The target was a CheW-like domain-containing protein from unclassified Candidatus Omnitrophota.

Target sequence: MSTDTDQKAEDRASAQDLALKDIEGSVILIQGVFKPAVFNLLPKGNGNEVFVMEGRPSLESANTTCQELLGRKIRPTLIADNMAGFLFYKRLVKEVWLSYQMADEQGALCQIGGLILGVLGKRHHVPVKLYPSSEESKLMGKQRDIFYFQGVKVAPANIKGYVPLMEWLPREYITEIHA

Starting nanobody, numbered sequentially along the chain: EVQLVESGGGVVQPGGSLRLSCAASGFTFSDYSMHWVRQAPGKGPEWVSSIFSSGWASLYADSVKGRFTISRDNSKNTLYLQMNSLRPEDTALYYCARTPRLLYYAGILIFDLDYSSQGTLVTVSS

Predicted structure:
Amino acid sequence: MSTDTDQKAEDRASAQDLALKDIEGSVILIQGVFKPAVFNLLPKGNGNEVFVMEGRPSLESANTTCQELLGRKIRPTLIADNMAGFLFYKRLVKEVWLSYQMADEQGALCQIGGLILGVLGKRHHVPVKLYPSSEESKLMGKQRDIFYFQGVKVAPANIKGYVPLMEWLPREYITEIHA
Amino acid sequence: EVQLVESGGGVVQPGGSLRLSCAASGFTFSDYSMHWVRQAPGKGPEWVSSIFSSGWASLYADSVKGRFTISRDNSKNTLYLQMNSLRPEDTALYYCARTPRLLYYAGILIFDLDYSSQGTLVTVSS
């Protein structure tokens, strides 16, 4: 009976290690809202795990992109915006997909958070691929958008918020861009 | 005087390949984004592919993705289109064009062609 309890604890620890090893180099990390046809390009078969950034403050990746993937019978794993570095450090990510609204000689205009992912991709030698956004977003959000998370106020009163919604991703961080 | 002179058109069987070239003169080639456009018989112009002036990125119409490759050699003032796995529906007059800039916005390419070539015919038939 204690032997059975010890085996379950060892099995849980082993399962955690195996889960990370099982998805090493297999994660396609996605941020943004895309034209639906973009998801036809997702590779099929084993060795491909789809992780989706939640995309604060709008949460459009958490809602719209995950719903589109589920409709295609692809079950994404949701990840909070500040957890991406963990995935790269653990060598889980094989490529990054970012939606973009605009592109020119300097690079591309992406949803906020694209620059952090671009930097991580370059630092860890992970390709960063850009696909067209299905939506136009404002450059700035409302201050209240950063003070609430899931309806819960996350900061004290009488401080200021700053809420960029889009940012420019320099071309040096872009591996591929698709129309 | 601006000149864009294309070559490489011809008749090819389905599944075949062709490489189009567009030689540029009379302007600073590296300052311009370049484009391939095609016009099939009885149809309006169809954008095929674009490449930024530095060559840092290339964009393709869905109908040619994976089959066509645009490239440029700024040292030779030449634009290229490698066309593989050709289909009968690729039959068209292909011409190259330039713009001072290329902007992709909201799923739409925005450019003002200020000069385009006369075109080279590509016929894909058995």

All structures and effects described here are model predictions, and none was checked by experiment.

## Design 1

The first design combined F52E, S53R, L102R and Y105F. Binder Phe52 had rested on target Ala103, Asp104 and Glu105, Ser53 hydrogen-bonded to Glu105, Leu102 grazed Ala103 and Asp104, and Tyr105 contacted Met102 and Glu136. It ranked far below the starting baseline, with no reliable binding pose. Placing a carboxylate beside two target acids may have contributed.

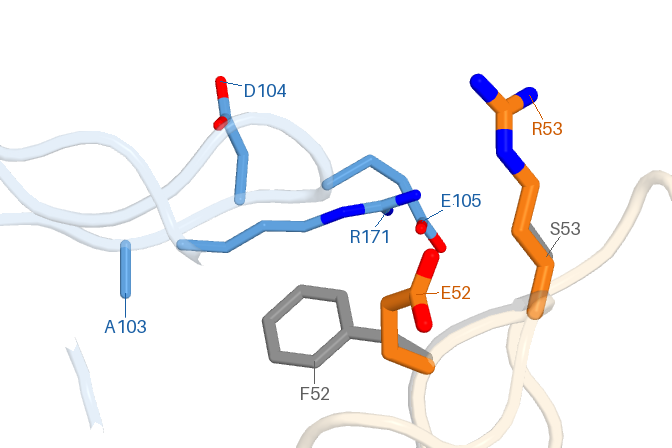
F52E and S53R overlaid on the baseline pose near target Asp104 and Glu105, with old side chains gray, new ones orange and target residues blue. In every panel, a dashed line is a polar contact in that particular model; only those that persist from model to model count as bonds in the text.

## Design 2

S54T and Y105V changed two hydrogen-bonding residues: Ser54 had bonded to target Glu105 and Arg171, and Tyr105 to target Glu136. The pair scored below the baseline and could not be placed confidently. Valine cannot supply tyrosine's hydrogen bond, though either mutation could have been responsible.

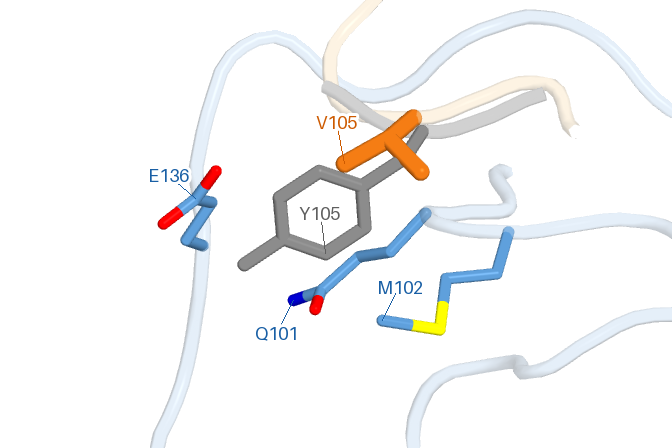
Y105V beside target Gln101, Met102 and Glu136.

## Design 3

Next came L102F, Y104F, Y105F and A106L. Binder Leu102 was peripheral, Tyr104 lay against target Tyr100, Pro132 and Ala179, Tyr105 bonded to Glu136, and Ala106 paired backbones with Gln101. The combination was predicted to be advantageous and became the baseline.

Leu106 kept the backbone pairing, added a backbone hydrogen bond to target Lys35, and nestled against Gln101, Ser133 and Glu135. Phe102 stayed peripheral, Phe104 lost target Tyr100 and Pro132, and Phe105 lost the Glu136 hydrogen bond. The added burial of leucine may have outweighed those losses, but no mutation was isolated.

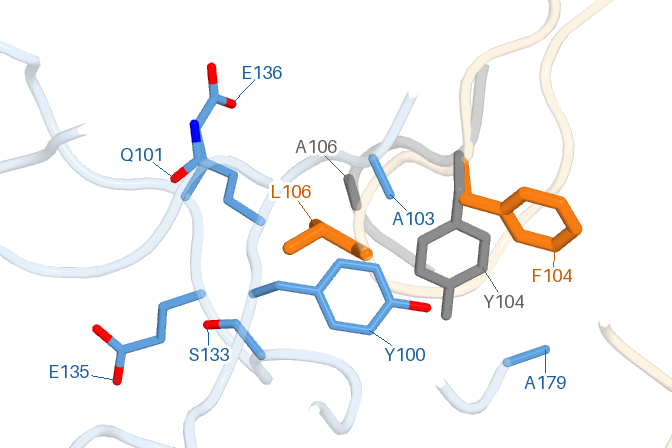
Y104F and A106L with target Tyr100, Gln101, Ser133, Glu135 and Ala179.

## Design 4

F104V replaced a ring that touched target Ala179, at a position whose backbone paired with target Ala103. It ranked higher and was carried forward. Val104 kept that pairing and contacted target Tyr100, while binder Leu106 gained Glu136. A compact, strand-favoring residue probably fitted better alongside this target strand.

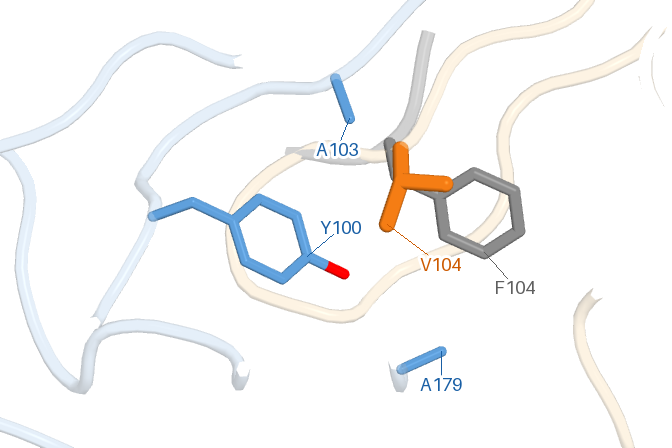
F104V near target Tyr100, Ala103 and Ala179.

## Design 5

This design carried S54R, L59I, V104L and L109Y. Binder Ser54 had bonded to target Glu105 and Arg171, Leu59 covered His178 and Ala179, Val104 met Tyr100, and Leu109 brushed Ala179. It scored far below the baseline and yielded no dependable pose. Arginine beside target Arg171 was one plausible problem among four changes.

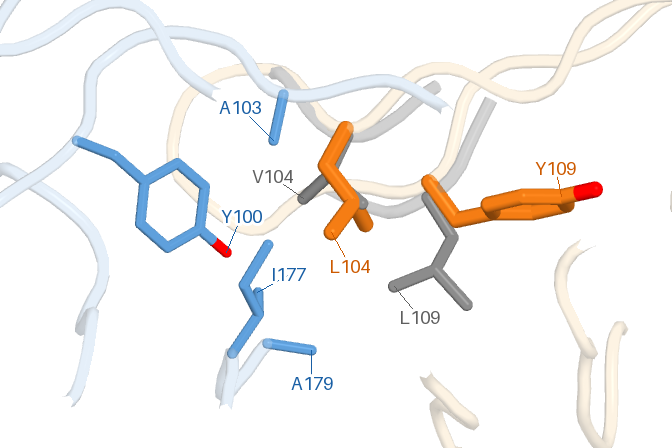
V104L and L109Y near target Tyr100, Ala103, Ile177 and Ala179.

## Design 6

W56H altered a tryptophan that hydrogen-bonded to the backbone of target Asp104 and Glu105 and lay across Glu105, Gly107, Arg171 and Ile174. The mutation was predicted to be severely damaging, leaving the pose uncertain. Histidine can donate a hydrogen bond, but its smaller ring probably could not cover the same surface.

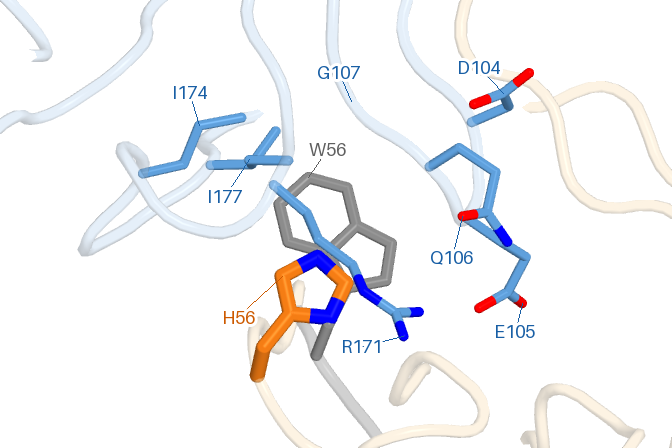
W56H among target Asp104, Glu105, Gly107, Arg171 and Ile174.

## Design 7

L103D and L109I changed two leucines with only glancing contacts, the first to target Ala103 and Asp104, the second to Ala179. The design ranked much lower. Asp103 touched target Met102, Ile109 had no stable partner, and binder Leu106 lost Glu136. Those small shifts hardly explained the drop, although repulsion from target Asp104 might have contributed.

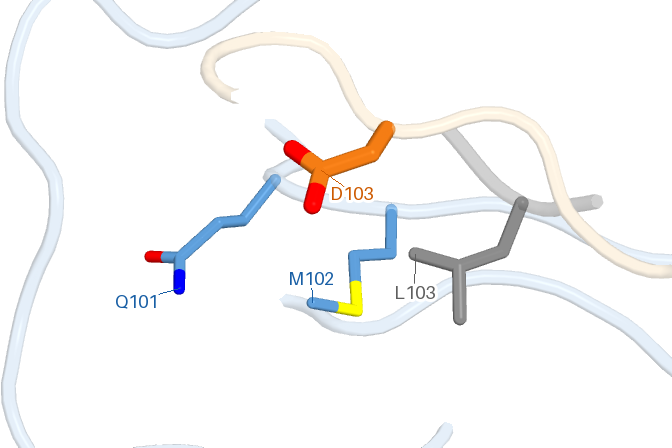
L103D near target Gln101 and Met102, with the old binder overlaid on the new pose.

## Design 8

F52Y came with G107L. Phe52 had leaned on target Asp104 and Glu105, while binder Gly107 skimmed target Lys35, Pro132 and Ala179. The result fell far below the baseline, without a trustworthy pose. There may have been no room for the hydroxyl or the leucine, or the loop may have needed glycine's flexibility.

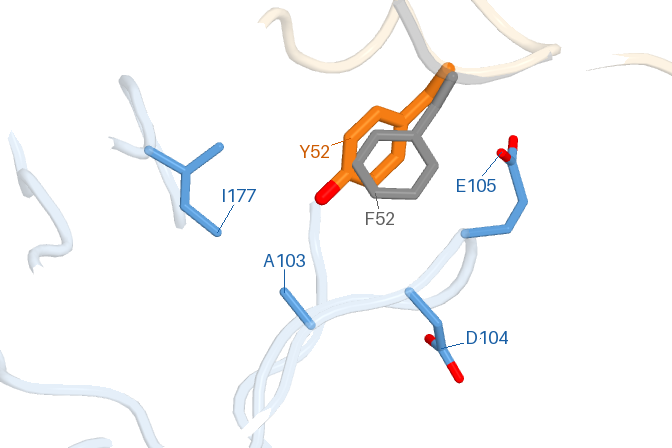
F52Y overlaid on the baseline pose near target Ala103, Asp104 and Glu105.

## Design 9

L103Y and F105Y introduced two tyrosines. Leu103 had only grazed target Ala103 and Asp104, and Phe105 rested on target Met102 and Glu136. This design scored above the baseline and replaced it.

Tyr103 lay against target Met102 and Asp104, and Tyr105 recovered the Glu136 hydrogen bond, although binder Leu106 lost Ser133 and Glu136. Broader coverage and a hydroxyl facing a carboxylate could both have helped.

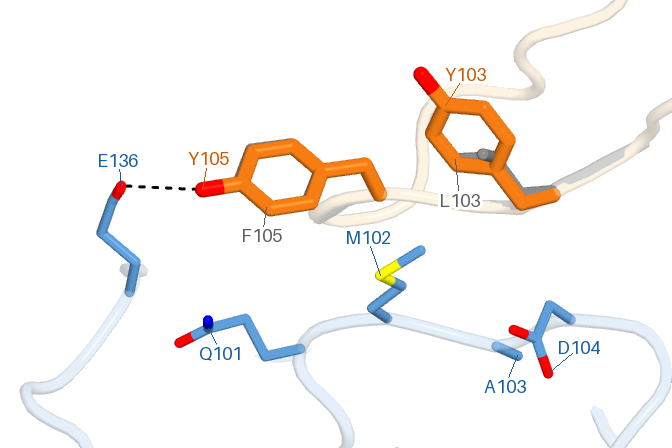
L103Y and F105Y with target Met102, Asp104 and Glu136.

## Design 10

L106S shortened a side chain that sat against target Gln101 and Glu135. It ranked lower. Ser106 retained the backbone pairing with Gln101 and hydrogen-bonded to target Glu136, but lost the packing and the bond to target Lys35. The new polar contact apparently did not compensate.

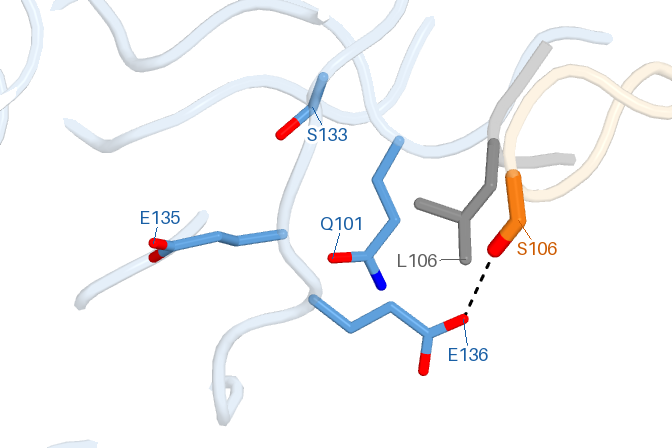
L106S near target Gln101, Glu135 and Glu136.

## Design 11

Y103W and Y105F replaced the tyrosine covering target Met102 and Asp104 and the one bonded to Glu136. Together they were predicted to be damaging. Trp103 kept only Asp104, and Phe105 touched Met102 and Glu136 without a hydrogen bond. Either loss could have mattered.

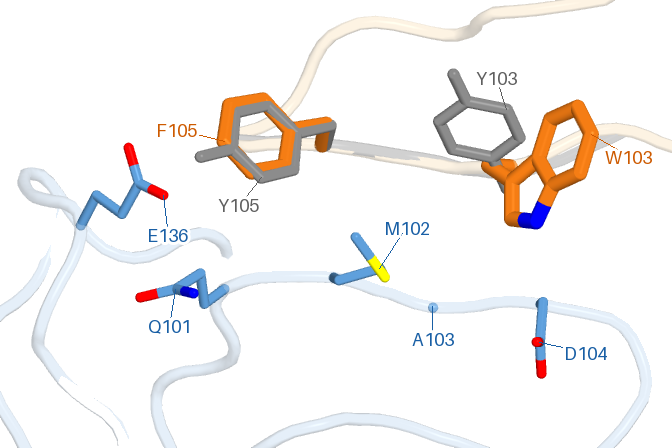
Y103W and Y105F beside target Met102, Asp104 and Glu136.

## Design 12

L59E and Y103K put charges where Leu59 had covered target Ile177, His178 and Ala179, and Tyr103 had covered target Met102 and Asp104. The design ranked far lower, and no convincing pose emerged. Both patches were partly hydrophobic, so burying a charge was plausibly costly.

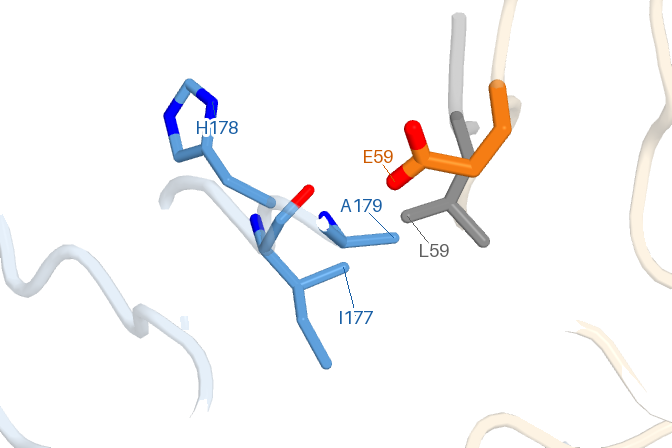
L59E against target Ile177, His178 and Ala179.

## Design 13

Y105F was paired with L106G. Tyr105 had bonded to target Glu136, and Leu106 had leaned on target Gln101 and Glu135. The pair was predicted to be strongly damaging. Gly106 preserved the backbone bonds but lost the packing, and Phe105 lost its hydrogen bond, suggesting that backbone contacts alone were insufficient here.

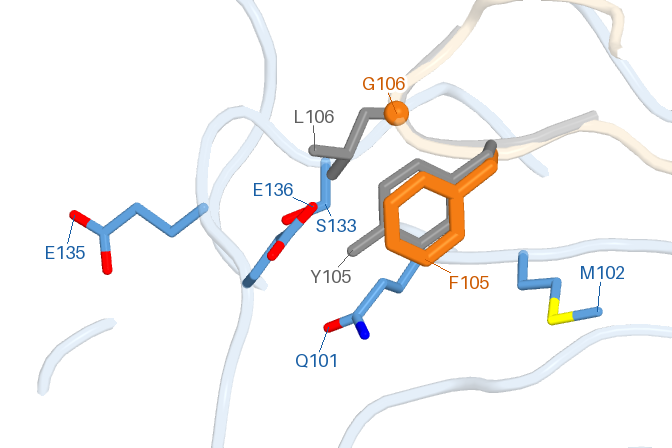
Y105F and L106G near target Gln101, Met102, Glu135 and Glu136.

## Design 14

W56R and G107D changed the tryptophan spanning target Glu105, Gly107, Arg171 and Ile174, and a binder glycine at the interface edge. This scored far below the baseline, with an unresolved pose. Given Design 6, losing tryptophan may have been enough, so the aspartate's effect remained unknown.

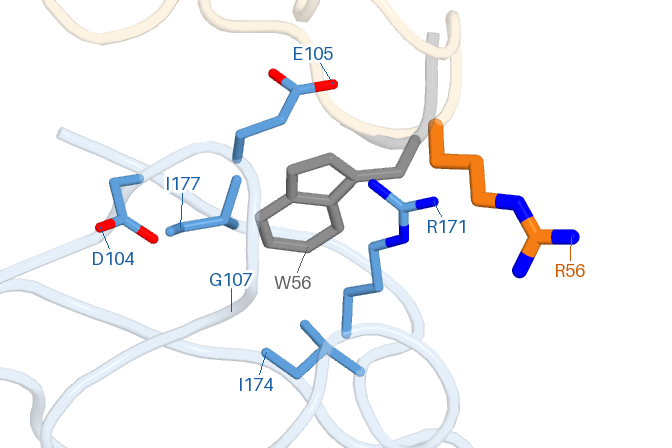
W56R overlaid on the baseline pose near target Glu105, Arg171 and Ile174.

## Design 15

Here the mutations were S54G, Y103F, V104I and L106G. Binder Ser54 had bonded to target Glu105 and Arg171, Tyr103 covered Met102 and Asp104, Val104 met Tyr100, and Leu106 met Gln101 and Glu135. The design ranked much lower.

Gly54 kept only its backbone bond to Glu105, Phe103 lost Met102, and Gly106 lost its packing. Ile104 added packing against target Ala103, but the combined losses probably dominated.

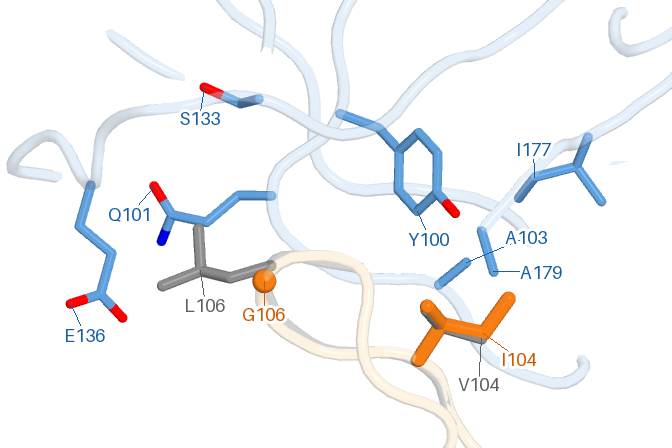
V104I and L106G with target Tyr100, Gln101 and Ala103.

## Design 16

S54D, F102M, Y103R and L106I were made together. Binder Ser54, Tyr103 and Leu106 began with the same partners as in Design 15, and Phe102 brushed target Asp104. The set was predicted to be highly damaging.

Asp54 formed a salt bridge with target Arg171 but sat close to the like charge of Glu105. Binder Met102 and Arg103 made only faint contact, and Ile106 shifted its packing to target Glu136. A neutral hydroxyl may suit position 54 because it can bond to both charges, though this was not tested alone.

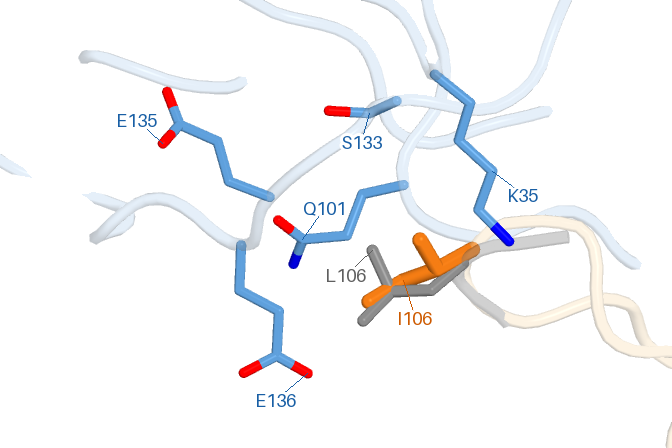
L106I near target Lys35, Gln101, Glu135 and Glu136.

## Design 17

F52A removed the ring resting on target Asp104 and Glu105. It scored below the baseline. Ala52 scarcely reached Glu105, binder Ser54 lost its backbone bond there, and Tyr103 lost Asp104. Binder Phe102 picked up contacts with both acids, apparently without making up the difference.

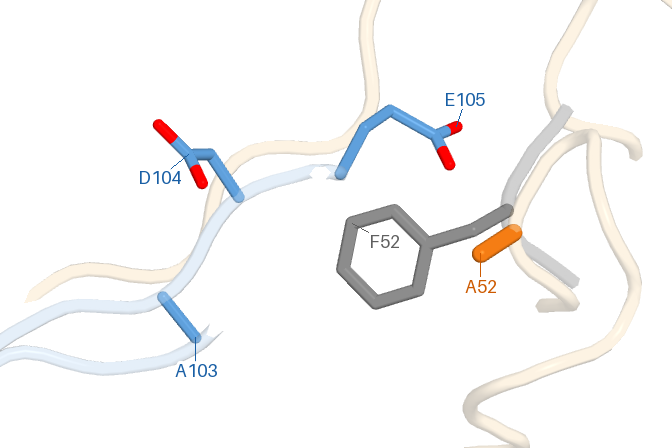
F52A beside target Ala103, Asp104 and Glu105.

## What the predictions favored

Design 9 was best overall, ranking far above the start with a confidently modelled interface. It carried L102F, L103Y, Y104V and A106L, with position 105 back at tyrosine.

Final sequence: EVQLVESGGGVVQPGGSLRLSCAASGFTFSDYSMHWVRQAPGKGPEWVSSIFSSGWASLYADSVKGRFTISRDNSKNTLYLQMNSLRPEDTALYYCARTPRFYVYLGILIFDLDYSSQGTLVTVSS

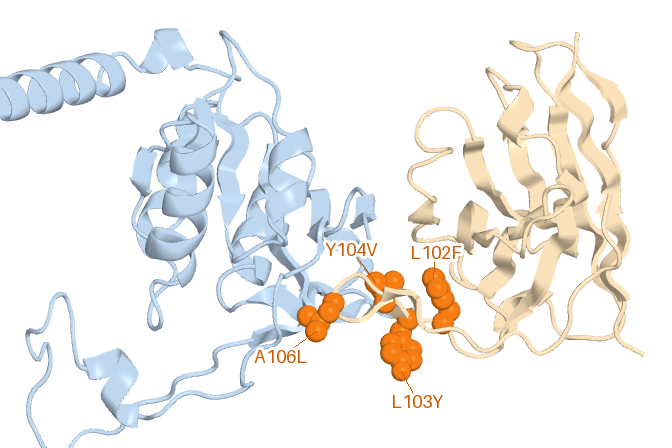
The final complex, with the target pale blue, the binder pale orange and side chains differing from the start as orange spheres.

The predictions favored two groups of binder residues. In the first, Phe52 and Trp56 laid large rings over the acidic target loop at Asp104 and Glu105, while Ser53 and Ser54 offered small, neutral hydroxyls to Glu105, with Ser54 also reaching Arg171. Nearby, hydrophobic Leu59 covered the target's C-terminal residues.

In the second, binder positions 104 and 106 paired backbones with the target strand at Ala103 and Gln101. Single mutations favored compact valine over phenylalanine at 104, and leucine over serine at 106. Combined mutations supported tyrosines at 103 and 105, covering target Met102 and bonding to Glu136.

The predictions argued against shrinking binder Phe52, Trp56 or Leu106. Every design that introduced charge also ranked far lower, although each carried several mutations. Despite its charged surface, this target was predicted to prefer close packing and neutral hydrogen-bond donors.